# Tuning a minibinder against a Paracoccus thioredoxin-like protein

The target is a thioredoxin-like domain-containing protein from Paracoccus thiocyanatus: MYKFCRQSFRLKQLSGPWFAALLVLLAGSWGAAAAELRLLMFEQPGCIYCARWDAEIAPQYPLTDEGKAAPLRRLQFRDPVPPELELDRPVTFTPTFVLLDGNVEAGRLEGYPGEDFFWPLLARLIAGTETAH

The starting design is an 86-residue minibinder: VPRRKVRTPEDFYELMEEADEIKRRYRGDPERALREVERFLREYGISFQDFWLDVMISRGWIGPFESPEEERRVAEEIVERYKRRQ

This is the structural model for those sequences.
């Protein structure tokens, strides 16, 4: 009986540790918050550079850190853009890669500059979303 | 050091070749290659993404040219955009 009363009183004095624990949880939540990223690829039949991207990048894309952070979604260039997507401007070239943060365009790569430059350019777009959150 | 300017299609063709030389110089370090190309393009006030789109257009990679005259006309249009930015 007496131990429970002291524990209850110590819990009241430990309200500071509760604030500290709460602040740690809030800080952890901030660091654990992940952007919901997706990479749109606008493509069409007969697109030579779409085929080049499919040969050079697509097989490894889901295995990379970039591909895990921003899973690929393919869209047909001629199809209507899904109305929930907020793009900065129309898509006029294929391939066009649009990085989405939720439904909002965070950046894009128009065209395919080859394997060597695709990865660092995509990594920059992804990194640019980390400071916004 | 004077900023470089693009005044003719030949100037733009030289710009593309110099960018390709930088890419070859840093083969095996793509992040550095990209930074060095961007540093070079800043002498012309051009972003890499705008430059690369112009390369694709000028090389007929979006669609083949029917003639050398068409290719040159496209390069002249690119140069006019660069003159407006310079």
């Amino acid at each position: 009986m007496y131990k429970f009363c002291r524990q209850s009183f110590r819990l009241k004095q430990l309200s500071g540790p509760w604030f500290a624990a709460l602040l740690v949880l809030l800080a952890g939540s901030w660091g654990a918050a992940a952007a919901e990223l997706r990479l749109l690829m606008f493509e069409q039949p007969g697109c030579i550079y779409c085929a080049r991207w499919d040969a050079e990048i697509a097989p490894q894309y889901p295995l990379t850190d970039e591909g895990k952070a921003a899973p690929l979604r393919r869209l047909q260039f001629r199809d209507p853009v899904p109305p929930e997507l907020e793009l900065d401007r129309p898509v006029t070239f294929t391939p066009t890669f649009v990085l989405l943060d939720g439904n909002v365009e965070a950046g894009r790569l128009e065209g395919y500059p080859g394997e060597d430059f695709f990865w660092p350019l995509l990594a920059r777009l992804i990194a640019g979303t980390e400071t916004a959150h | 050091v004077p900023r470089r300017k693009v005044r003719t299609p030949e100037d733009f063709y030289e710009l593309m070749e110099e960018a390709d030389e930088i890419k070859r110089r840093y083969r095996g370090d793509p992040e550095r290659a990209l930074r060095e190309v961007e540093r070079f393009l800043r002498e012309y006030g051009i972003s890499f993404q705008d430059f690369w789109l112009d390369v694709m257009i000028s090389r007929g990679w979006i669609g083949p040219f029917e003639s050398p005259e068409e290719e040159r006309r496209v390069a002249e249009e690119i140069v006019e955009r660069y003159k407006r930015r310079q």

The site spans a target helix carrying Asp116, Phe117, Pro120, Leu121 and Arg124, a strand from Arg108 to Glu110, and the loop between them, with Tyr49 and Phe93 alongside. All structures here are computed, and each effect on binding is a model's judgment of the interface rather than a measurement.

Mutations are always in the binder, and each mutant is built from and compared with the best design so far.

## 1. Positions 38 and 56

This mutant has tryptophan in place of Glu38, which forms a salt bridge with target Arg124, and leucine in place of Met56, which rests on target Tyr49 and Gly111. In terms of predicted binding, it is a large step backward. The model finds no reliable binding mode, and either mutation could be responsible.

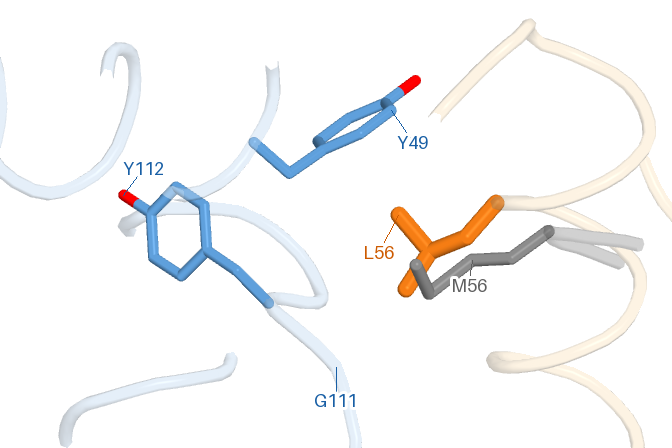
Leucine (orange) in place of Met56 (gray), with target Tyr49, Gly111 and Tyr112 (blue). In every panel, a dashed line is a polar contact in that particular model; the text goes by what most predictions agree on, which may be fewer bonds.

## 2. Positions 33 and 48

Proline goes in place of both Ala33, which touches target Phe117, and Phe48, which sits against target Pro113, Phe117 and Leu121. Together they appear to strongly disfavor binding in the model. No dependable complex emerges. Proline lacks a backbone amide hydrogen, so the binder's second or third helix may be disrupted.

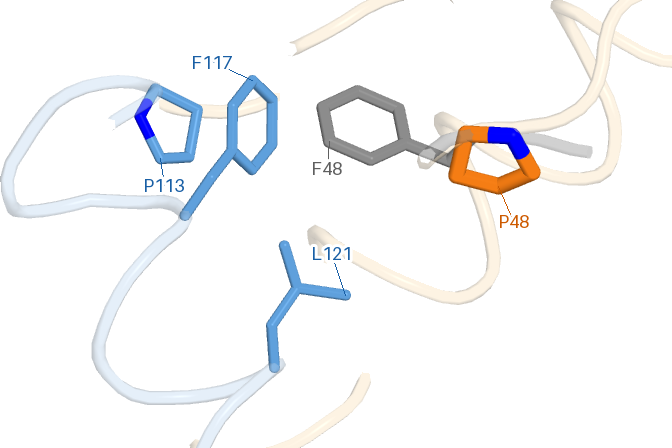
Proline in place of Phe48, with target Pro113, Phe117 and Leu121.

## 3. Positions 23 and 49

Here we have valine in place of Lys23, which lies against target Asp116 and Phe117, and isoleucine in place of Gln49, which hydrogen-bonds to the backbone of target Arg108. Predicted affinity declines sharply, and the binder's placement becomes uncertain. Lost polar groups or the poor fit of beta-branched residues in helices could contribute.

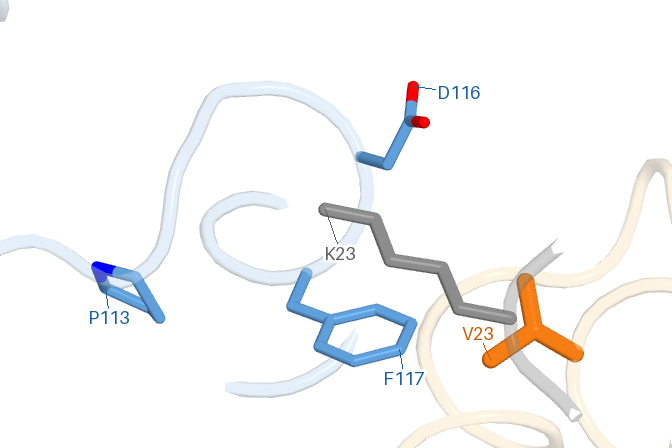
Valine in place of Lys23, overlaid on the earlier pose, with target Asp116 and Phe117.

## 4. Threonine at 34

Next is threonine in place of Leu34, a second-helix residue nestled among target Phe117, Pro120, Leu121 and Arg124. The modelled interface is plausibly much less stable, with no trustworthy contacts to inspect. A short, polar side chain probably cannot cover this largely hydrophobic patch as leucine does.

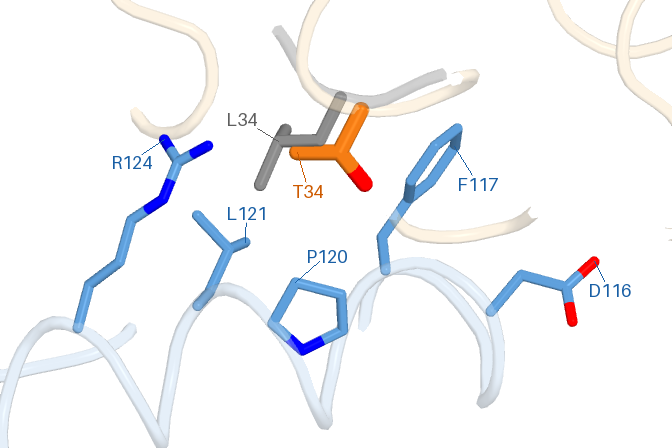
Threonine in place of Leu34, with target Phe117, Pro120, Leu121 and Arg124.

## 5. Arginine at 34

Arginine in place of Leu34 changes the same contact with the target helix. The prediction is that it probably impairs binding severely. The docking is unresolved, but a long, positively charged side chain seems poorly suited to nonpolar surface beside target Arg124.

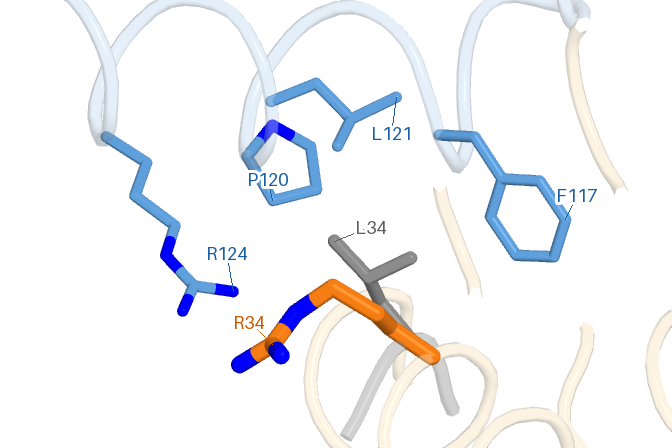
Arginine in place of Leu34, with target Phe117, Pro120, Leu121 and Arg124.

## 6. Positions 34 and 38

Glutamine in place of Leu34 and arginine in place of Glu38 alter two partners of target Arg124. Where both mutations are made, computed affinity drops steeply. The model cannot place the binder with confidence. Weaker hydrophobic packing and charge repulsion are both candidates, and this mutant cannot separate them.

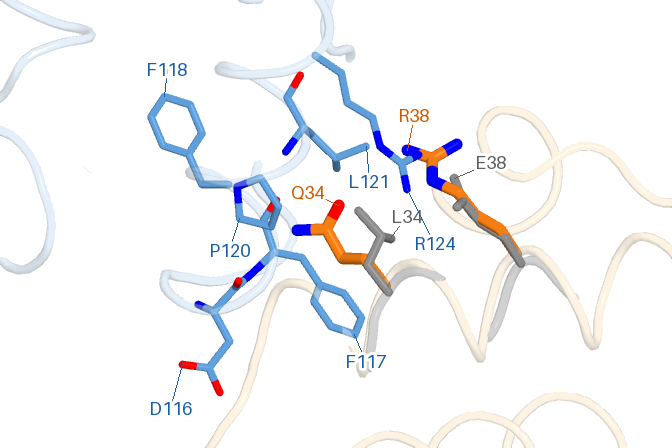
Glutamine in place of Leu34 and arginine in place of Glu38, overlaid on the earlier pose, with target Phe117, Leu121 and Arg124.

## 7. Tryptophan at 49

Tryptophan goes in place of Gln49, the third-helix residue bonded to the backbone of target Arg108. For predicted binding, this is a major setback. No convincing arrangement results, possibly because a bulky ring cannot reproduce the slim amide's fit against the target strand.

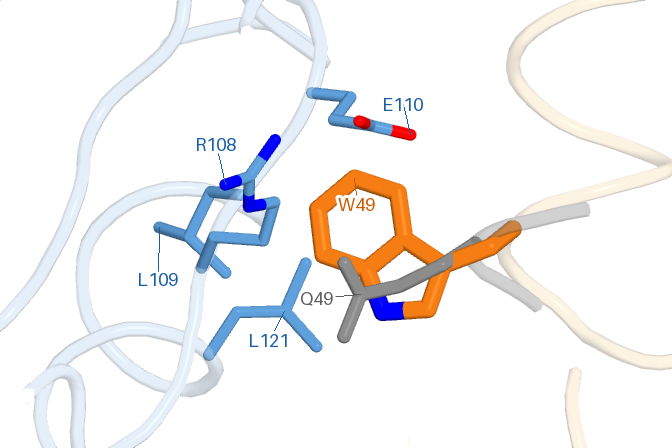
Tryptophan in place of Gln49, with target Arg108, Leu109 and Glu110.

## 8. Tryptophan at 34

This mutant puts tryptophan in place of Leu34, whose neighbors include target Phe117 and Leu121. Taken on its own, it appears to weigh heavily against modelled binding. The geometry is uncertain, but the result suggests that hydrophobicity alone is insufficient here and that shape matters too.

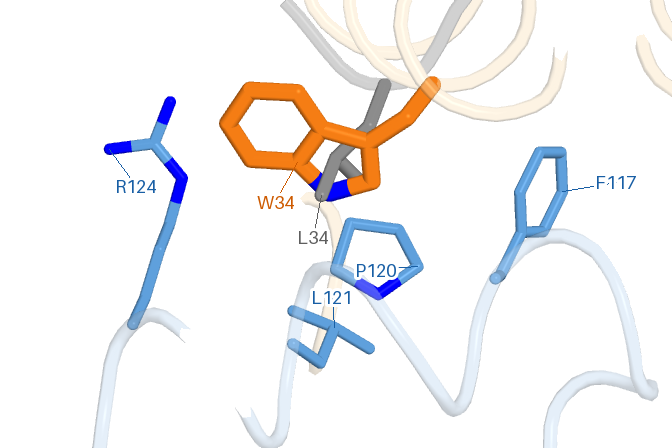
Tryptophan in place of Leu34, with target Phe117, Pro120, Leu121 and Arg124.

## 9. Aspartate at 52

Aspartate goes in place of Trp52, which lies on target Tyr112 and Pro113 and hydrogen-bonds to that tyrosine's backbone. Expected affinity declines greatly, leaving no well-defined complex. The likely cost is trading a broad ring that covers the target loop for a small charged group that prefers water.

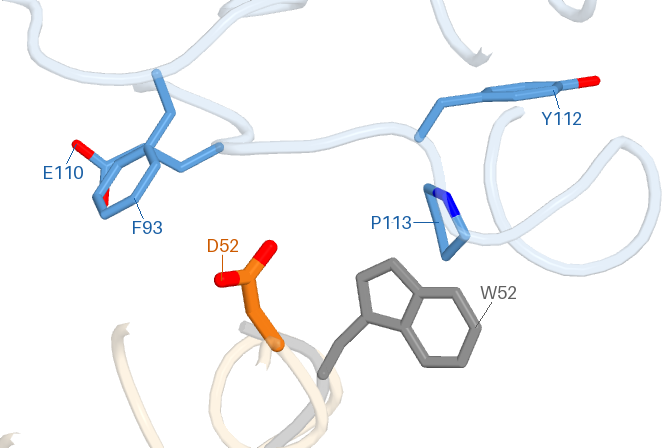
Aspartate in place of Trp52, overlaid on the earlier pose, with target Glu110, Tyr112 and Pro113.

## 10. Histidine at 34

Histidine in place of Leu34 again alters the contact with target Phe117, Pro120, Leu121 and Arg124. The computed interface is plausibly far less stable, and its details are unreliable. With smaller, larger and charged replacements all faring badly, this patch seems to need both leucine's shape and its nonpolar character.

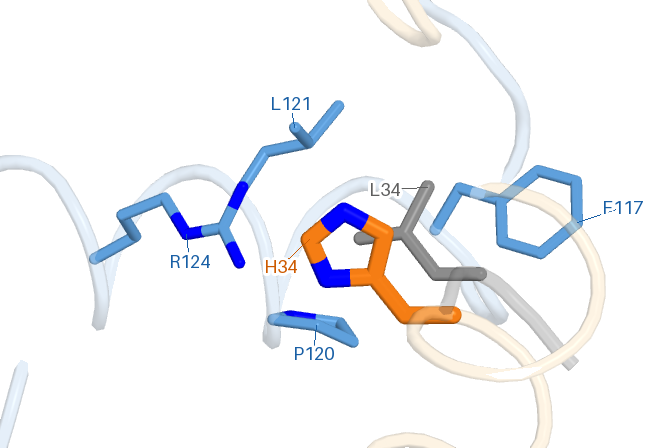
Histidine in place of Leu34, with target Phe117, Pro120, Leu121 and Arg124.

## 11. Histidine at 23

In the first helix, histidine goes in place of Lys23, which leans on target Asp116 and Phe117. By the model's account, this probably improves binding. His23 keeps both contacts and adds a hydrogen bond to target Asp116, perhaps because its ring holds a donor more steadily than flexible lysine does. This becomes the best design so far.

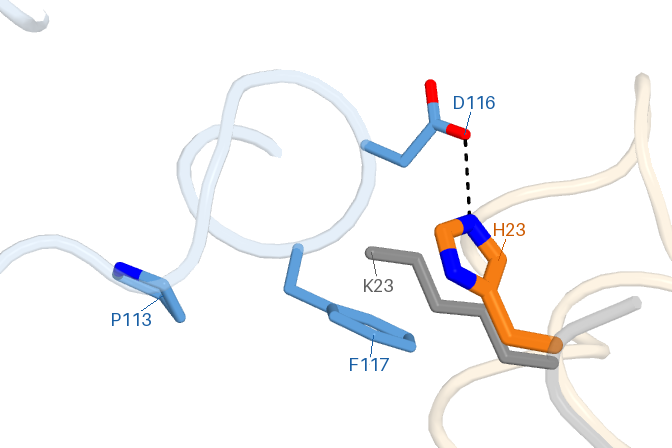
Histidine in place of Lys23, with target Pro113, Asp116 and Phe117.

## 12. Positions 48 and 52

This mutant combines tryptophan in place of Phe48 with glutamate in place of Trp52, whose original rings together cover target Tyr112, Pro113, Phe117 and Leu121. With these mutations, predicted affinity falls a long way, and no credible docking remains. Crowding at 48 is possible, while an acid at 52 may repeat aspartate's problem.

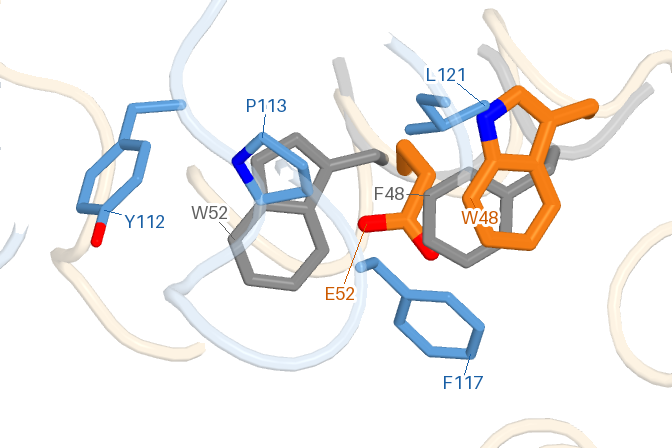
Tryptophan in place of Phe48 and glutamate in place of Trp52, with target Tyr112, Pro113, Phe117 and Leu121.

## 13. Isoleucine at 38

Isoleucine goes in place of Glu38, the salt-bridge partner of target Arg124. In terms of computed binding, this is a big step back. Ile38 only grazes the arginine and cannot pair with its charge, which suggests that the salt bridge matters.

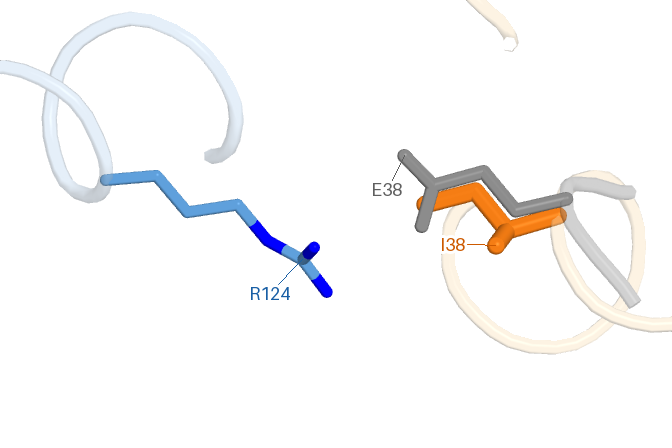
Isoleucine in place of Glu38, with target Arg124.

## 14. Positions 35 and 48

Here lysine is in place of Arg35, which just brushes target Arg124, and serine is in place of Phe48, which meets target Pro113, Phe117 and Leu121. The pair appears highly unfavorable for predicted binding, and the model settles on no clear pose. Losing the aromatic ring is the likelier cause, though neither mutation is tested alone.

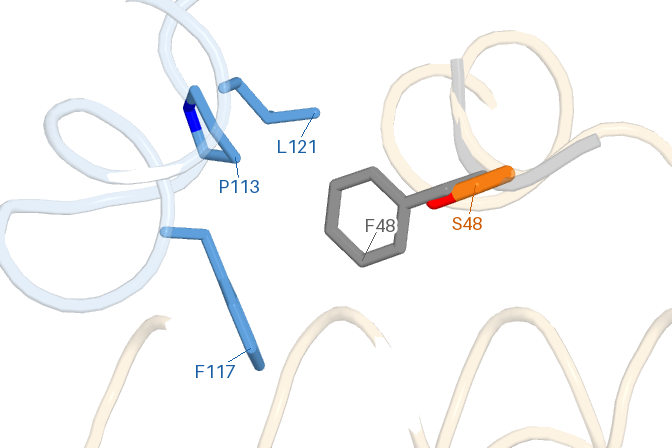
Serine in place of Phe48, overlaid on the earlier pose, with target Pro113, Phe117 and Leu121.

## 15. Leucine at 49

Leucine goes in place of Gln49, which in the best design so far rests against target Leu109. Modelled affinity declines steeply. Leu49 touches the same residue, but the binder shifts. The contacts do not explain the loss, although a polar amide may suit the exposed strand backbone better.

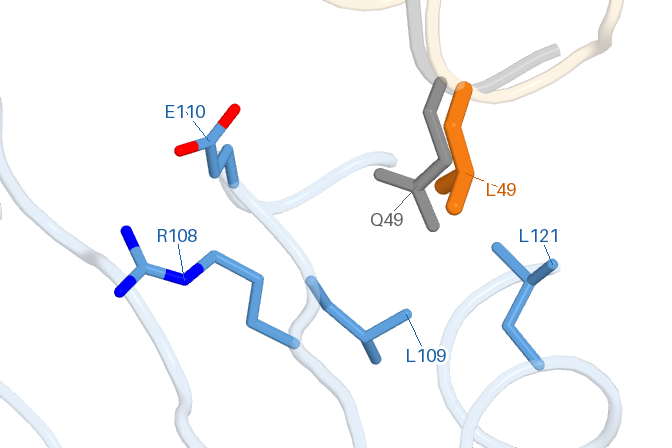
Leucine in place of Gln49, with target Arg108, Leu109 and Glu110.

## 16. Positions 7 and 59

This mutant has glutamate in place of Arg7, in a loop, and alanine in place of Arg59, in the third helix. Neither arginine consistently touches the target. The predicted interface is plausibly more stable.

The new residues make no steady contact either, but the binder repositions. Its Pro64 now meets target Gln44 and Gly46 and hydrogen-bonds through its backbone to that glutamine. The benefit looks indirect and cannot be assigned to either mutation. Both are carried forward with His23.

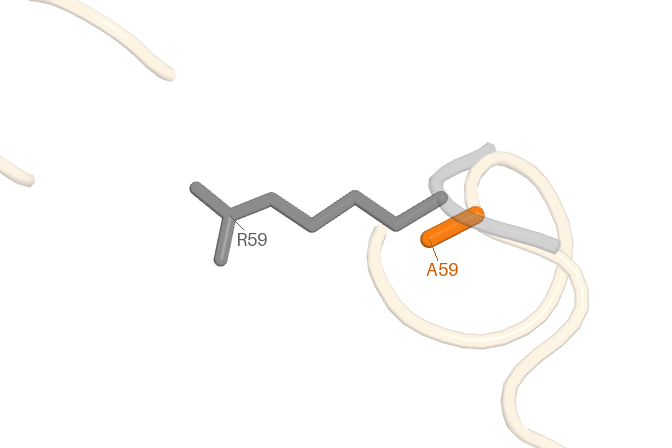
Alanine in place of Arg59, with no target residue close enough to draw.

## 17. Lysine at 23

Lysine in place of His23 restores the starting residue where histidine touches target Phe117 and hydrogen-bonds to target Asp116. According to the model, this probably impairs binding badly. Lys23 touches both residues but lacks the hydrogen bond, supporting the idea that this bond is histidine's advantage.

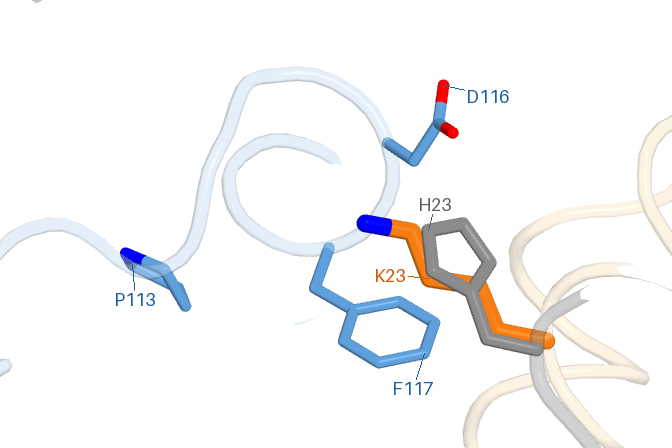
Lysine in place of His23, with target Pro113, Asp116 and Phe117.

## 18. Glutamate at 62

Glutamate goes in place of Ile62, a loop residue lying against target Phe93. Where this mutation is made, predicted affinity climbs, so it is kept.

Glu62 has no lasting target contact, and the pose shifts again. Binder Ile57 and Trp61 now cover target Phe93, binder Met56 regains target Tyr49, and binder Pro64 loses its contacts with target Gln44 and Gly46. The gain may come from this repacking.

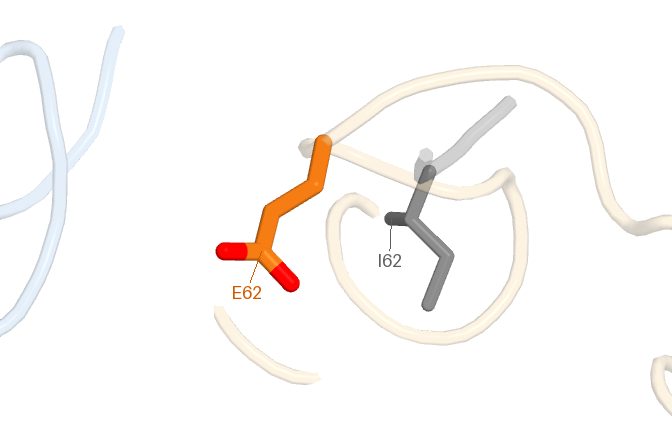
Glutamate in place of Ile62, with the old binder overlaid on the new pose and no target residue close enough to draw.

## The resulting design

The best design overall is mutant 18: VPRRKVETPEDFYELMEEADEIHRRYRGDPERALREVERFLREYGISFQDFWLDVMISAGWEGPFESPEEERRVAEEIVERYKRRQ

It carries Glu7, His23, Ala59 and Glu62. Its interface is confidently modelled, and its predicted binding is far better than the starting design's.

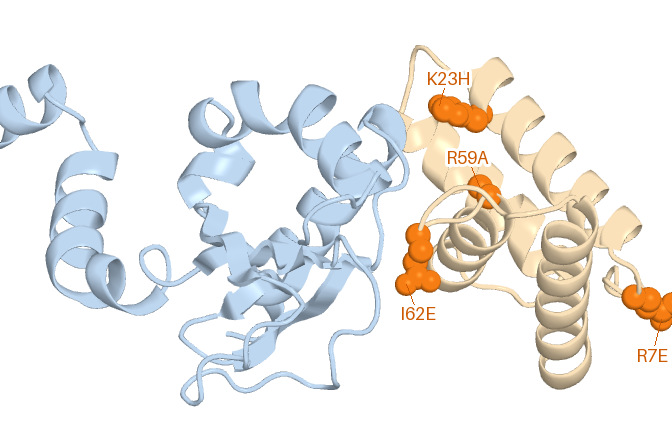
The final complex, with the target pale blue, the binder pale orange and side chains that differ from the start as orange spheres.

## What this target wants from a binder

On the target helix, the predictions favor a hydrophobic center flanked by polar partners. Binder Leu34 fits among target Phe117, Pro120 and Leu121, and no tested replacement matches it. On either side, binder His23 hydrogen-bonds to target Asp116 and binder Glu38 pairs with target Arg124.

Along the target strand and loop, they favor glutamine at binder position 49, which ends up bonded to the backbone of target Glu110, and tryptophan at 52, covering target Gly111 to Pro113. Binder Phe48 spans the loop and helix, though it is only ever mutated in pairs. Binder Leu53, Met56, Ile57 and Trp61 supply nonpolar cover for target Tyr49 and Phe93, with their individual contributions untested.

The predictions argue against polar or oversized residues at 34, lysine at 23, hydrophobic replacements at 38 or 49, an acid at 52 and, less directly, prolines within the contact helices. They leave room at the margins, where Glu62 and the Glu7 and Ala59 pair seem to help by changing how the binder sits.